# Substitutions in a minibinder against an Acidovorax DUF6697 family protein

The surface covered by the binder took in the target's N-terminal loop, its C-terminal tail, and nearby helix and strand residues. It mixed positively charged side chains with nonpolar patches and exposed backbone. The target was a DUF6697 family protein from Acidovorax, possibly a single domain of it, and the binder had 63 residues. All structures and binding outcomes here came from computation, and none was measured.

Target: MTKPFRIGSYYTRDEISARLGGTKQWYLPTVDSKVVAVCLRKEHNPKAPNVVLCGSGPKIAKTGEWLAAATWTLPVFVKEAENRWRYCGRYKVASSCTSGPIFKREIAGHENPGSITRVVFLKRAFK

Starting binder: NGEYNITEKEVLALQAKMDKMSDEEAAKFVKELEKKGDPAYAAAKDVLIDMVGYKEQDKLMSQ

A model of the two together, with the target as the first chain:
């Protein structure tokens, strides 16, 4: 019997997918063109869980666009070890950008800034 | 939108309360919050999803 998602507890990608849907492989799993979870690795997103650097390519860029458009809360997980994802709680999309000084600032330290199409800022979903 | 109408402390209390309920009791509780227009409704629905998953939450709420 699996535990409810609780902040500070750890889950596998199978457990995340079983409850929320979407693929076990991608950092932004989707169901019906909606992002259902945000699964981040600090190697690729050093400001996780608060800043998401969205990649390039047709499917990846499109999924980043769907993330930026979300008007619902998103459960966020951060990888701590192989198949060991820490639940960080529920977040809302606060803002996003695809160009300009904030965008340039956020991608400047990335190994390959040209591969980043969108920066999405997340905040906890509380009053 | 995408934001709860209650504080983090209130959400944690809600989680603790719902953890003591059966799945059916928790779903009824969330339905009552929706009926009343209770500010805790959005958070309670997410707590139910975290308990039983998206598909089961949808089924329970449709009964």
């Amino acid at each position: 019997m699996t535990k409810p998602f609780r902040i500070g507890s750890y889950y596998t990608r199978d457990e995340i997918s079983a409850r929320l849907g979407g693929t076990k492989q991608w950092y932004l799993p989707t169901v019906d063109s909606k992002v259902v979870a945000v699964c981040l690795r600090k190697e690729h997103n050093p400001k996780a869980p608060n800043v998401v650097l969205c990649g390039s390519g047709p499917k990846i860029a499109k999924t980043g666009e769907w993330l930026a458009a979300a008007t619902w809360t998103l459960p966020v997980f951060v990888k701590e070890a192989e198949n060991r994802w820490r639940y960080c709680g529920r977040y809302k999309v606060a803002s996003s950008c695809t160009s300009g000084p904030i965008f340039k600032r956020e991608i400047a330290g990335h190994e390959n800034p040209g591969s980043i199409t969108r920066v999405v800022f997340l905040k906890r979903a509380f009053k | 939108n995408g934001e709860y109408n209650i504080t983090e402390k209130e959400v944690l209390a809600l989680q603790a309360k719902m953890d003591k309920m059966s799945d059916e009791e928790a779903a009824k509780f969330v339905k009552e919050l929706e009926k009343k227009g209770d500010p805790a409704y959005a958070a309670a629905k997410d707590v139910l999803i975290d308990m039983v998953g998206y598909k089961e939450q949808d089924k329970l709420m449709s009964q």

At the start, the binder's opening loop and first helix lay along the target's tail, with binder Y4 against target A125 and F126. Binder D19 paired with target R6, while D46 and D50 in the third helix paired with target R90. Each round altered the working design, the best design up to that point, and was compared with it.

## Round 1: D50E

For this binder, D50E was predicted to hinder binding. Binder D50 had formed a salt bridge with target R90 and hydrogen bonds with target F5, R19 and Y87. The longer glutamate kept the R19 and Y87 bonds but lost the salt bridge and the backbone bond to F5. Those losses probably outweighed its added packing and new contacts elsewhere with target T2, K3 and P4. The starting design was retained.

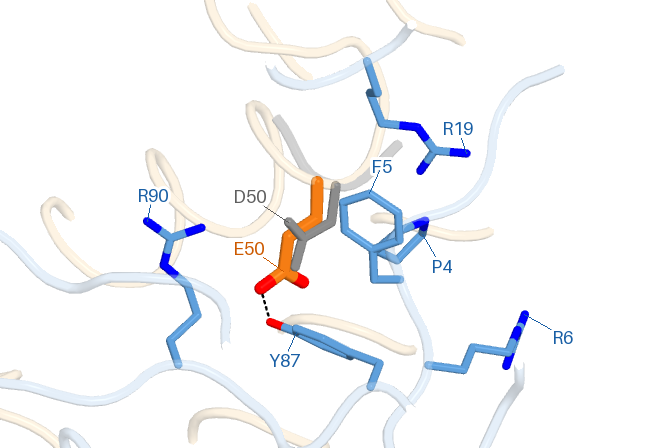
D50E near target F5, R19, Y87 and R90, with the old side chain gray, the new one orange and target residues blue. These views use one predicted model apiece and draw its polar contacts as dashes; the discussion ignores those that don't recur across predictions.

## Round 2: I6P and D50N

The variant with I6P and D50N showed a large loss in computed affinity and was dropped. It had no reliable placement on the target. Proline removed the backbone NH from a binder loop position that grazed target F126 and K127, and asparagine removed the charge facing target R90. Either could have been responsible.

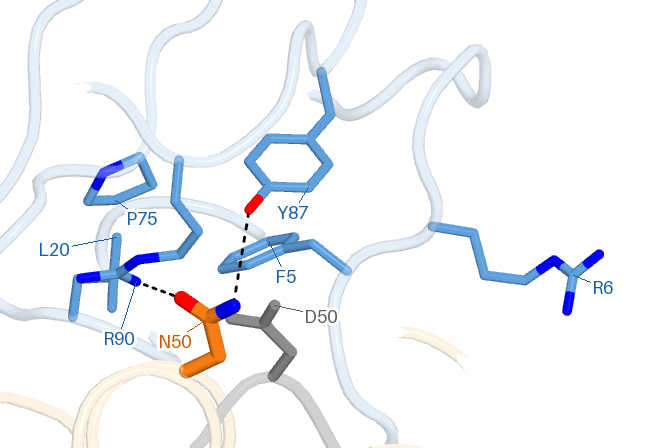
D50N with target F5, Y87 and R90.

## Round 3: Y4M, E8L and M51F

With Y4M, E8L and M51F, the modelled bond with the target was far weaker than in the working design. Binder Y4 had rested against target T73, A125 and F126, binder E8 had paired with target R124, and binder M51 had touched target P4. No trustworthy complex emerged to separate the effects, and the set was discarded.

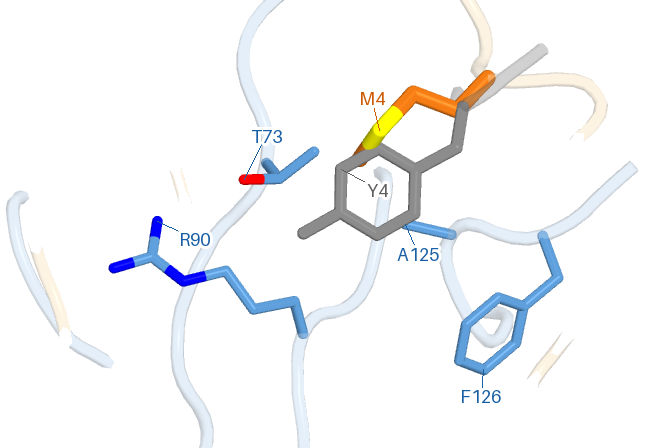
Y4M, overlaid on the earlier pose, with target T73, A125 and F126.

## Round 4: Y4L and Y54Q

Together, Y4L and Y54Q were predicted to hinder binding severely and were not kept. The binding arrangement became uncertain. Both removed aromatic rings from the binder, one beside the target's tail and one in the fourth helix, where the backbone had bonded to target R19. Lost packing was a plausible cause.

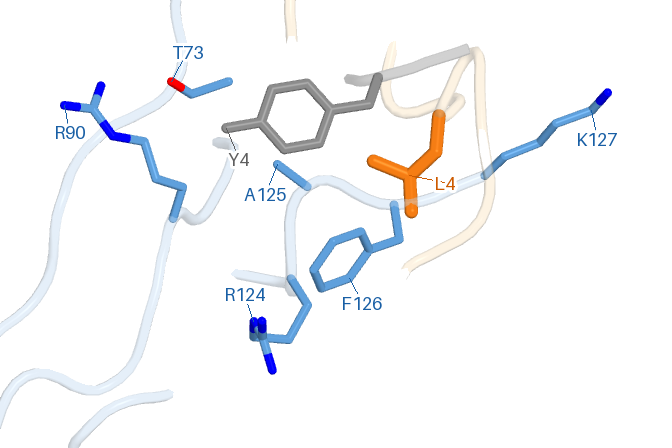
Y4L, overlaid on the earlier pose, with target T73, A125 and F126.

## Round 5: D19P and D50Y

Combining D19P and D50Y gave a large loss in predicted affinity, with no dependable docking. The pair removed the binder's acidic partners for target R6 and R90, and proline could also have distorted the first helix. Neither substitution was carried forward.

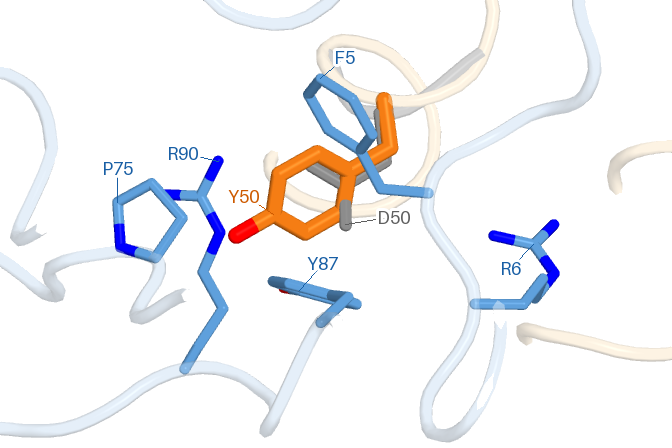
D50Y, overlaid on the earlier pose, with target F5, Y87 and R90.

## Round 6: D19E

In the D19E variant, the computed bond with the target was stronger than in the working design. Glutamate kept the salt bridge to target R6 and also reached target P4, apparently adding packing through its extra methylene. Binder Q15 gained contact with P4 and a hydrogen bond to the target's F5 backbone, and binder D23 bonded to target T2. Binder E3 left target F126, and binder Y54 lost its bond to target R19. D19E entered the working design.

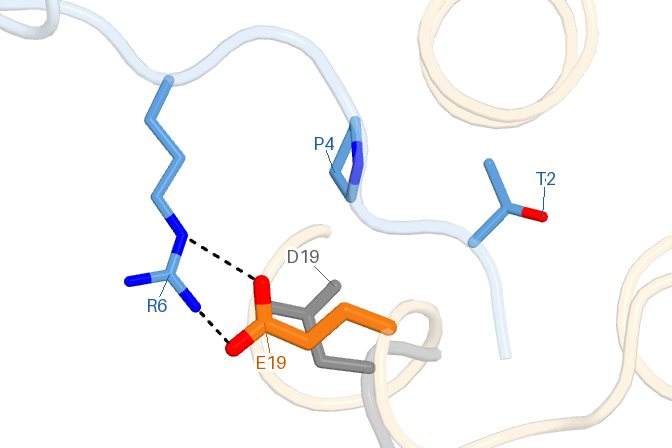
D19E with target T2, P4 and R6.

## Round 7: L12Y

L12Y was predicted to hinder binding and was set aside. In the binder's first helix, tyrosine sat against target I7, which leucine had only brushed, and binder E3 gained contact with target K127. However, binder I6 lost a backbone hydrogen bond that it had been making with K127. The larger ring may have shifted the binder along the tail.

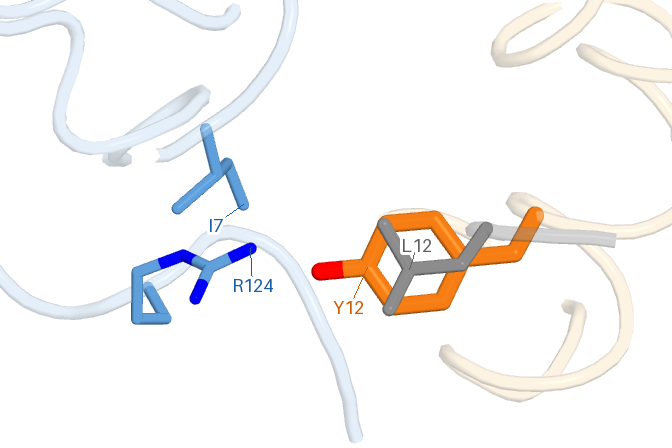
L12Y with target I7 and R124.

## Round 8: D50E

Tried again, now alongside E19, D50E gave a large loss in computed affinity and was rejected. The aspartate's network with target F5, R19, Y87 and R90 gave way to an unresolved complex. The extra length seemed poorly accommodated in this version of the binder.

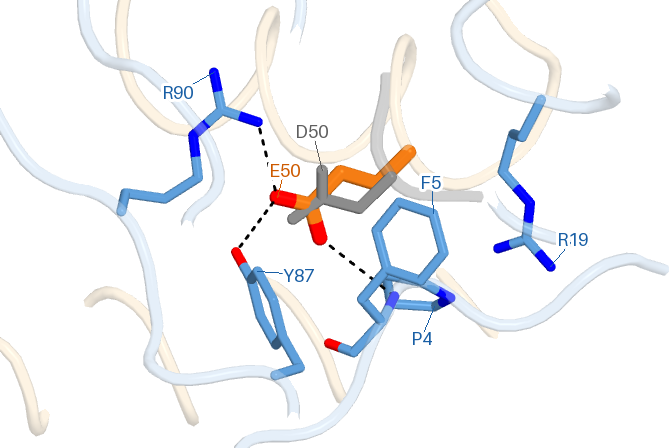
D50E with target P4, F5, R19, Y87 and R90.

## Round 9: K20M

With K20M, the modelled bond was weaker than in the working design, which stayed unchanged. Lysine and methionine at this first-helix position both only skimmed target M1. The distant backbone bond between binder I6 and target K127 disappeared, but the local contacts did not explain why.

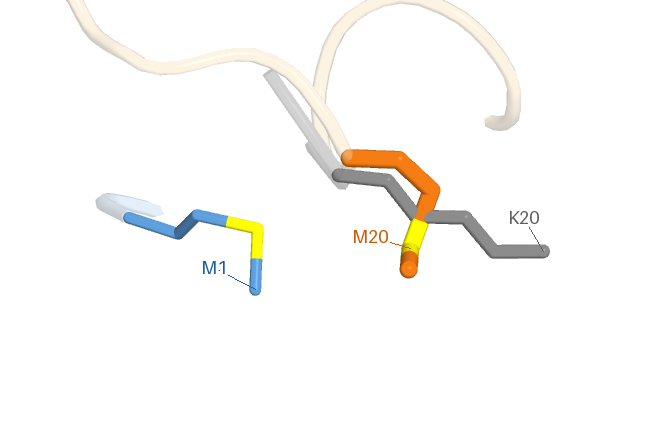
K20M with target M1.

## Round 10: N1S, D23E and Y54I

As a group, N1S, D23E and Y54I were expected to hinder binding and were not adopted. Binder S1 stayed marginal, and binder E23 kept the bond to target T2. Binder I54 still met target L20 and V36 and regained the backbone bond to target R19. Although binder E3 returned to target F126, binder E19 left target P4, and binder D50 lost its bonds to target F5 and Y87. That disruption was the likeliest cost.

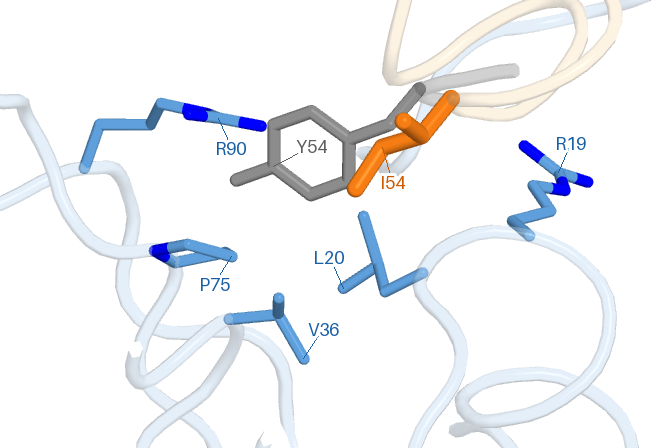
Y54I with target R19, L20 and V36.

## Round 11: A40S, V47L and D50E

The variant with A40S, V47L and D50E showed a gain in predicted affinity. All three lay in the binder's third helix. Position 40 had no lasting target contact before or after, and L47 met target P4 as valine had. This time E50 held the R90 salt bridge along with hydrogen bonds to target F5, R19 and Y87. Binder M51 and E19 also gained contact with target K3.

Since D50E alone had fared poorly twice, its companions may have seated the helix to suit a longer acid, though neither was tested separately. All three joined the working design.

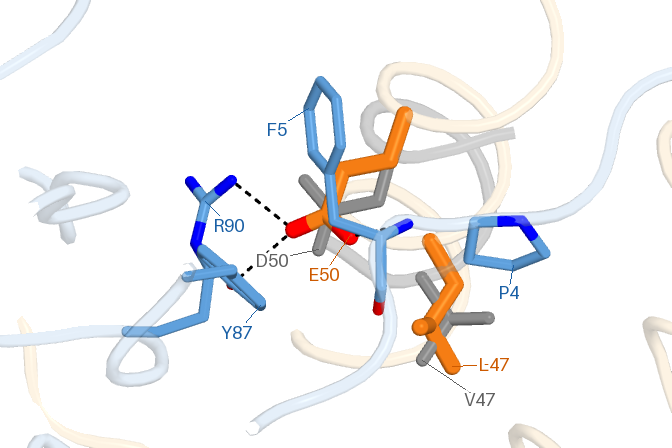
D50E and V47L with target P4, F5, Y87 and R90.

## Round 12: G2A, S22D and E50M

With G2A, S22D and E50M, the computed bond was far weaker than in the working design, and no credible complex formed. Methionine could not reproduce binder E50's pairing with target R90. Alanine may also have strained the loop where binder G2 had bonded to the target's T71 backbone. Binder S22 had made no stable contact. The set was dropped.

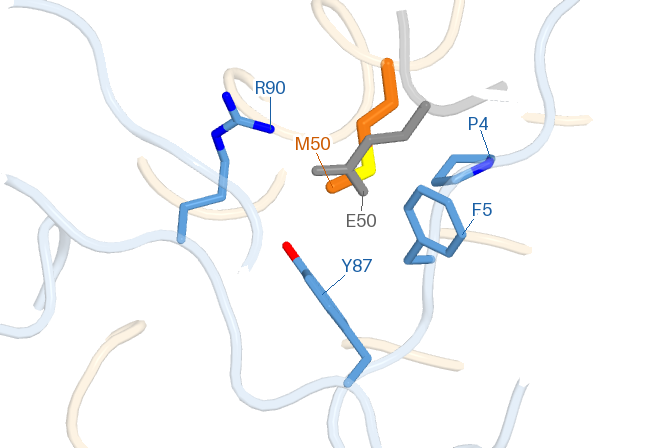
E50M with target P4, F5, Y87 and R90.

## Round 13: E19R, D46M and G53S

E19R, D46M and G53S together were predicted to hinder binding greatly and were discarded. The binder's placement was uncertain. E19R put a positive charge opposite target R6, and D46M removed an acid that had engaged target T73 and R90. Both were likelier culprits than G53S, in a loop only lightly touching target R19.

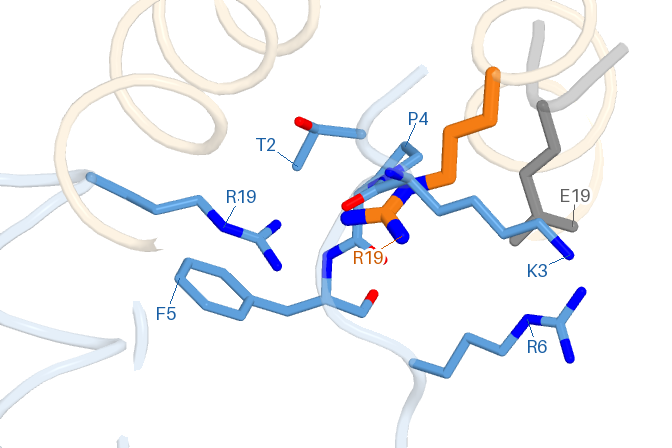
E19R, overlaid on the earlier pose, with target K3, P4 and R6.

## Round 14: N1Q and M51F

Pairing N1Q with M51F brought a large loss in modelled affinity and no reliable binding geometry. Binder N1 had been peripheral, whereas binder M51 had nestled against target K3 and P4. A rigid ring may have fitted there less well than flexible methionine, but M51F was never tested alone. Neither was kept.

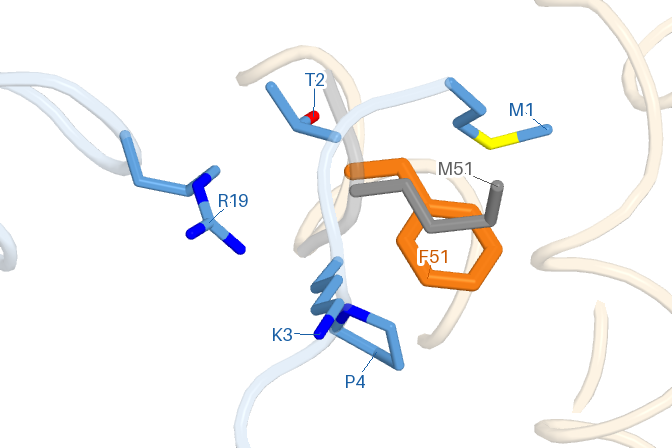
M51F with target K3 and P4.

## Round 15: E8L and D23Q

With E8L and D23Q, the predicted bond was stronger than in the working design, and both were carried forward. Binder L8 gave up the salt bridge to target R124 but stayed against target F126, whose ring may have suited a nonpolar neighbor. Binder position 23 lost its faint contact with target T2, and binder M51 left target K3. With no new contacts, the gain was not clearly explained. It did suggest that E8L had not been the main problem in round 3.

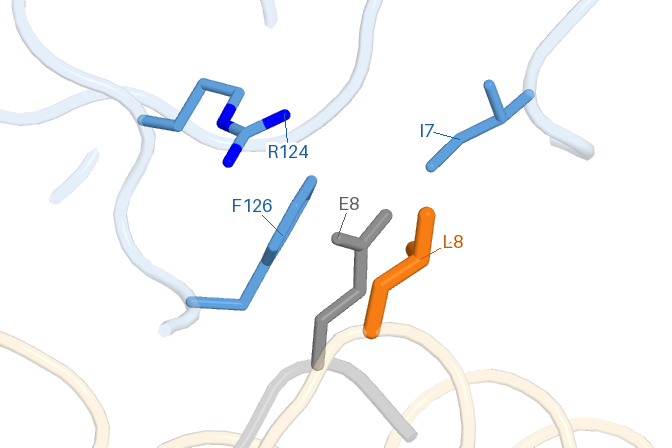
E8L with target I7, R124 and F126.

## Round 16: Q15I and M51I

Q15I with M51I was predicted to hinder binding severely, and the working design stood. No convincing complex was obtained. Both binder residues had flanked target P4, and Q15 had also bonded to the target's F5 backbone. Isoleucine lacked a polar side chain for that bond, and its branching may have fitted badly at either position.

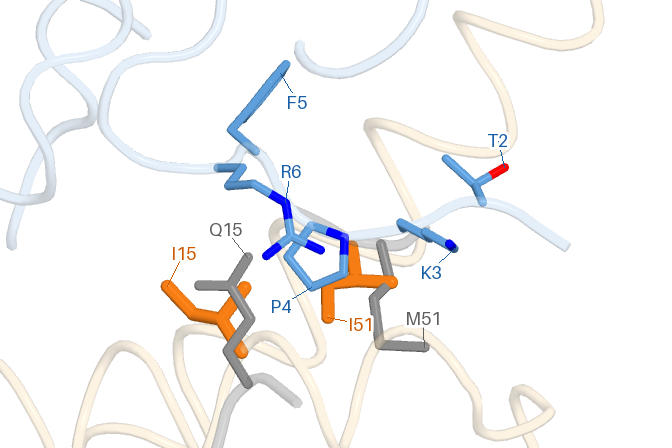
Q15I and M51I, overlaid on the earlier pose, with target P4 and F5.

## Round 17: K20Q and E50Q

The K20Q and E50Q variant showed a large loss in computed affinity and was rejected. Binder Q50 kept the packing and hydrogen bonds but lost the salt bridge to target R90, which pointed to the importance of the charge. Binder position 20 made no persistent contact, yet K20Q could not be cleared, given round 9. Binder N1 also lost a hydrogen bond to target K92.

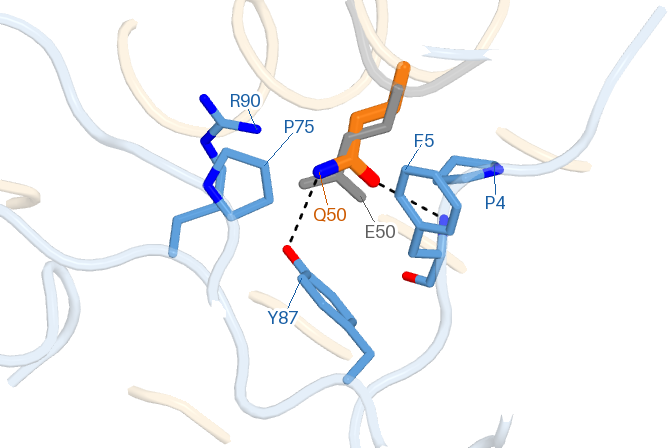
E50Q with target F5, Y87 and R90.

## Round 18: E50F

In the E50F variant, the modelled bond was far weaker than in the working design, and the binder could not be placed with confidence. This single substitution put a bulky nonpolar ring where a carboxylate had faced target R90, probably leaving polar groups unsatisfied. It was not kept.

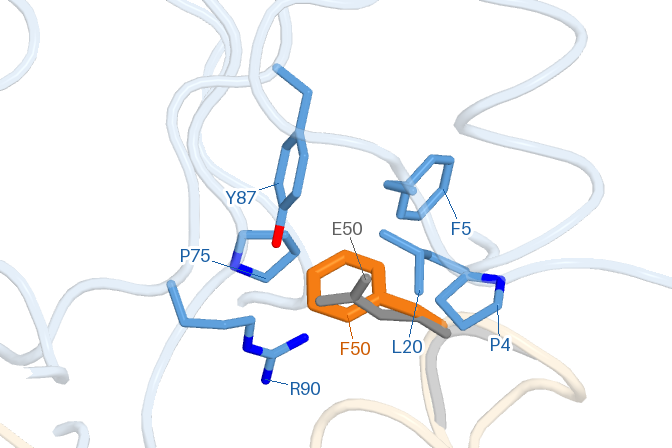
E50F, overlaid on the earlier pose, with target F5, Y87 and R90.

## The resulting design

The best design came from round 15 and carried E8L, D19E, D23Q, A40S, V47L and D50E. It was predicted to bind far better than the starting design, with a confidently modelled interface.

Final binder: NGEYNITLKEVLALQAKMEKMSQEEAAKFVKELEKKGDPSYAAAKDLLIEMVGYKEQDKLMSQ

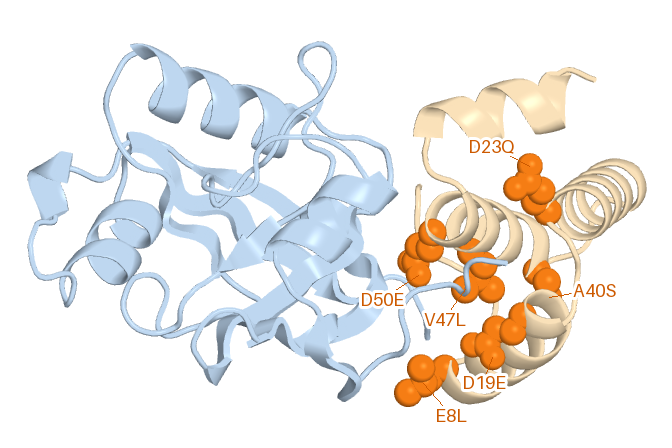
The whole final complex, with the target pale blue, the binder pale orange and side chains differing from the start as orange spheres.

## What this target wants from a binder

The predictions favored an acid at binder position 50, paired with target R90 and hydrogen-bonded to target F5, R19 and Y87. Every variant with an uncharged residue there fared far worse, and glutamate was favored only in the company of S40 and L47. Binder D46 supplied another acid for R90, and glutamate was preferred to aspartate at binder position 19, opposite target R6.

Around target P4, the favored design placed the nonpolar L47 and M51, with Q15 bonding to the target's F5 backbone. Along the target's tail, it used aromatic Y4 and nonpolar L8 against F126, with backbone bonds from binder Y4 to target A125 and from binder I6 to target K127. Binder Y54 covered target V36. Support for these side chains came mostly from contacts and combined substitutions, so it was less direct.

The predictions argued against removing or reversing the acids facing the target's arginines, introducing proline at binder positions 6 or 19, and replacing Y4 or M51, though most of these were tried only in combination. They also disfavored L12Y and K20M, both of which cost the backbone bond to target K127.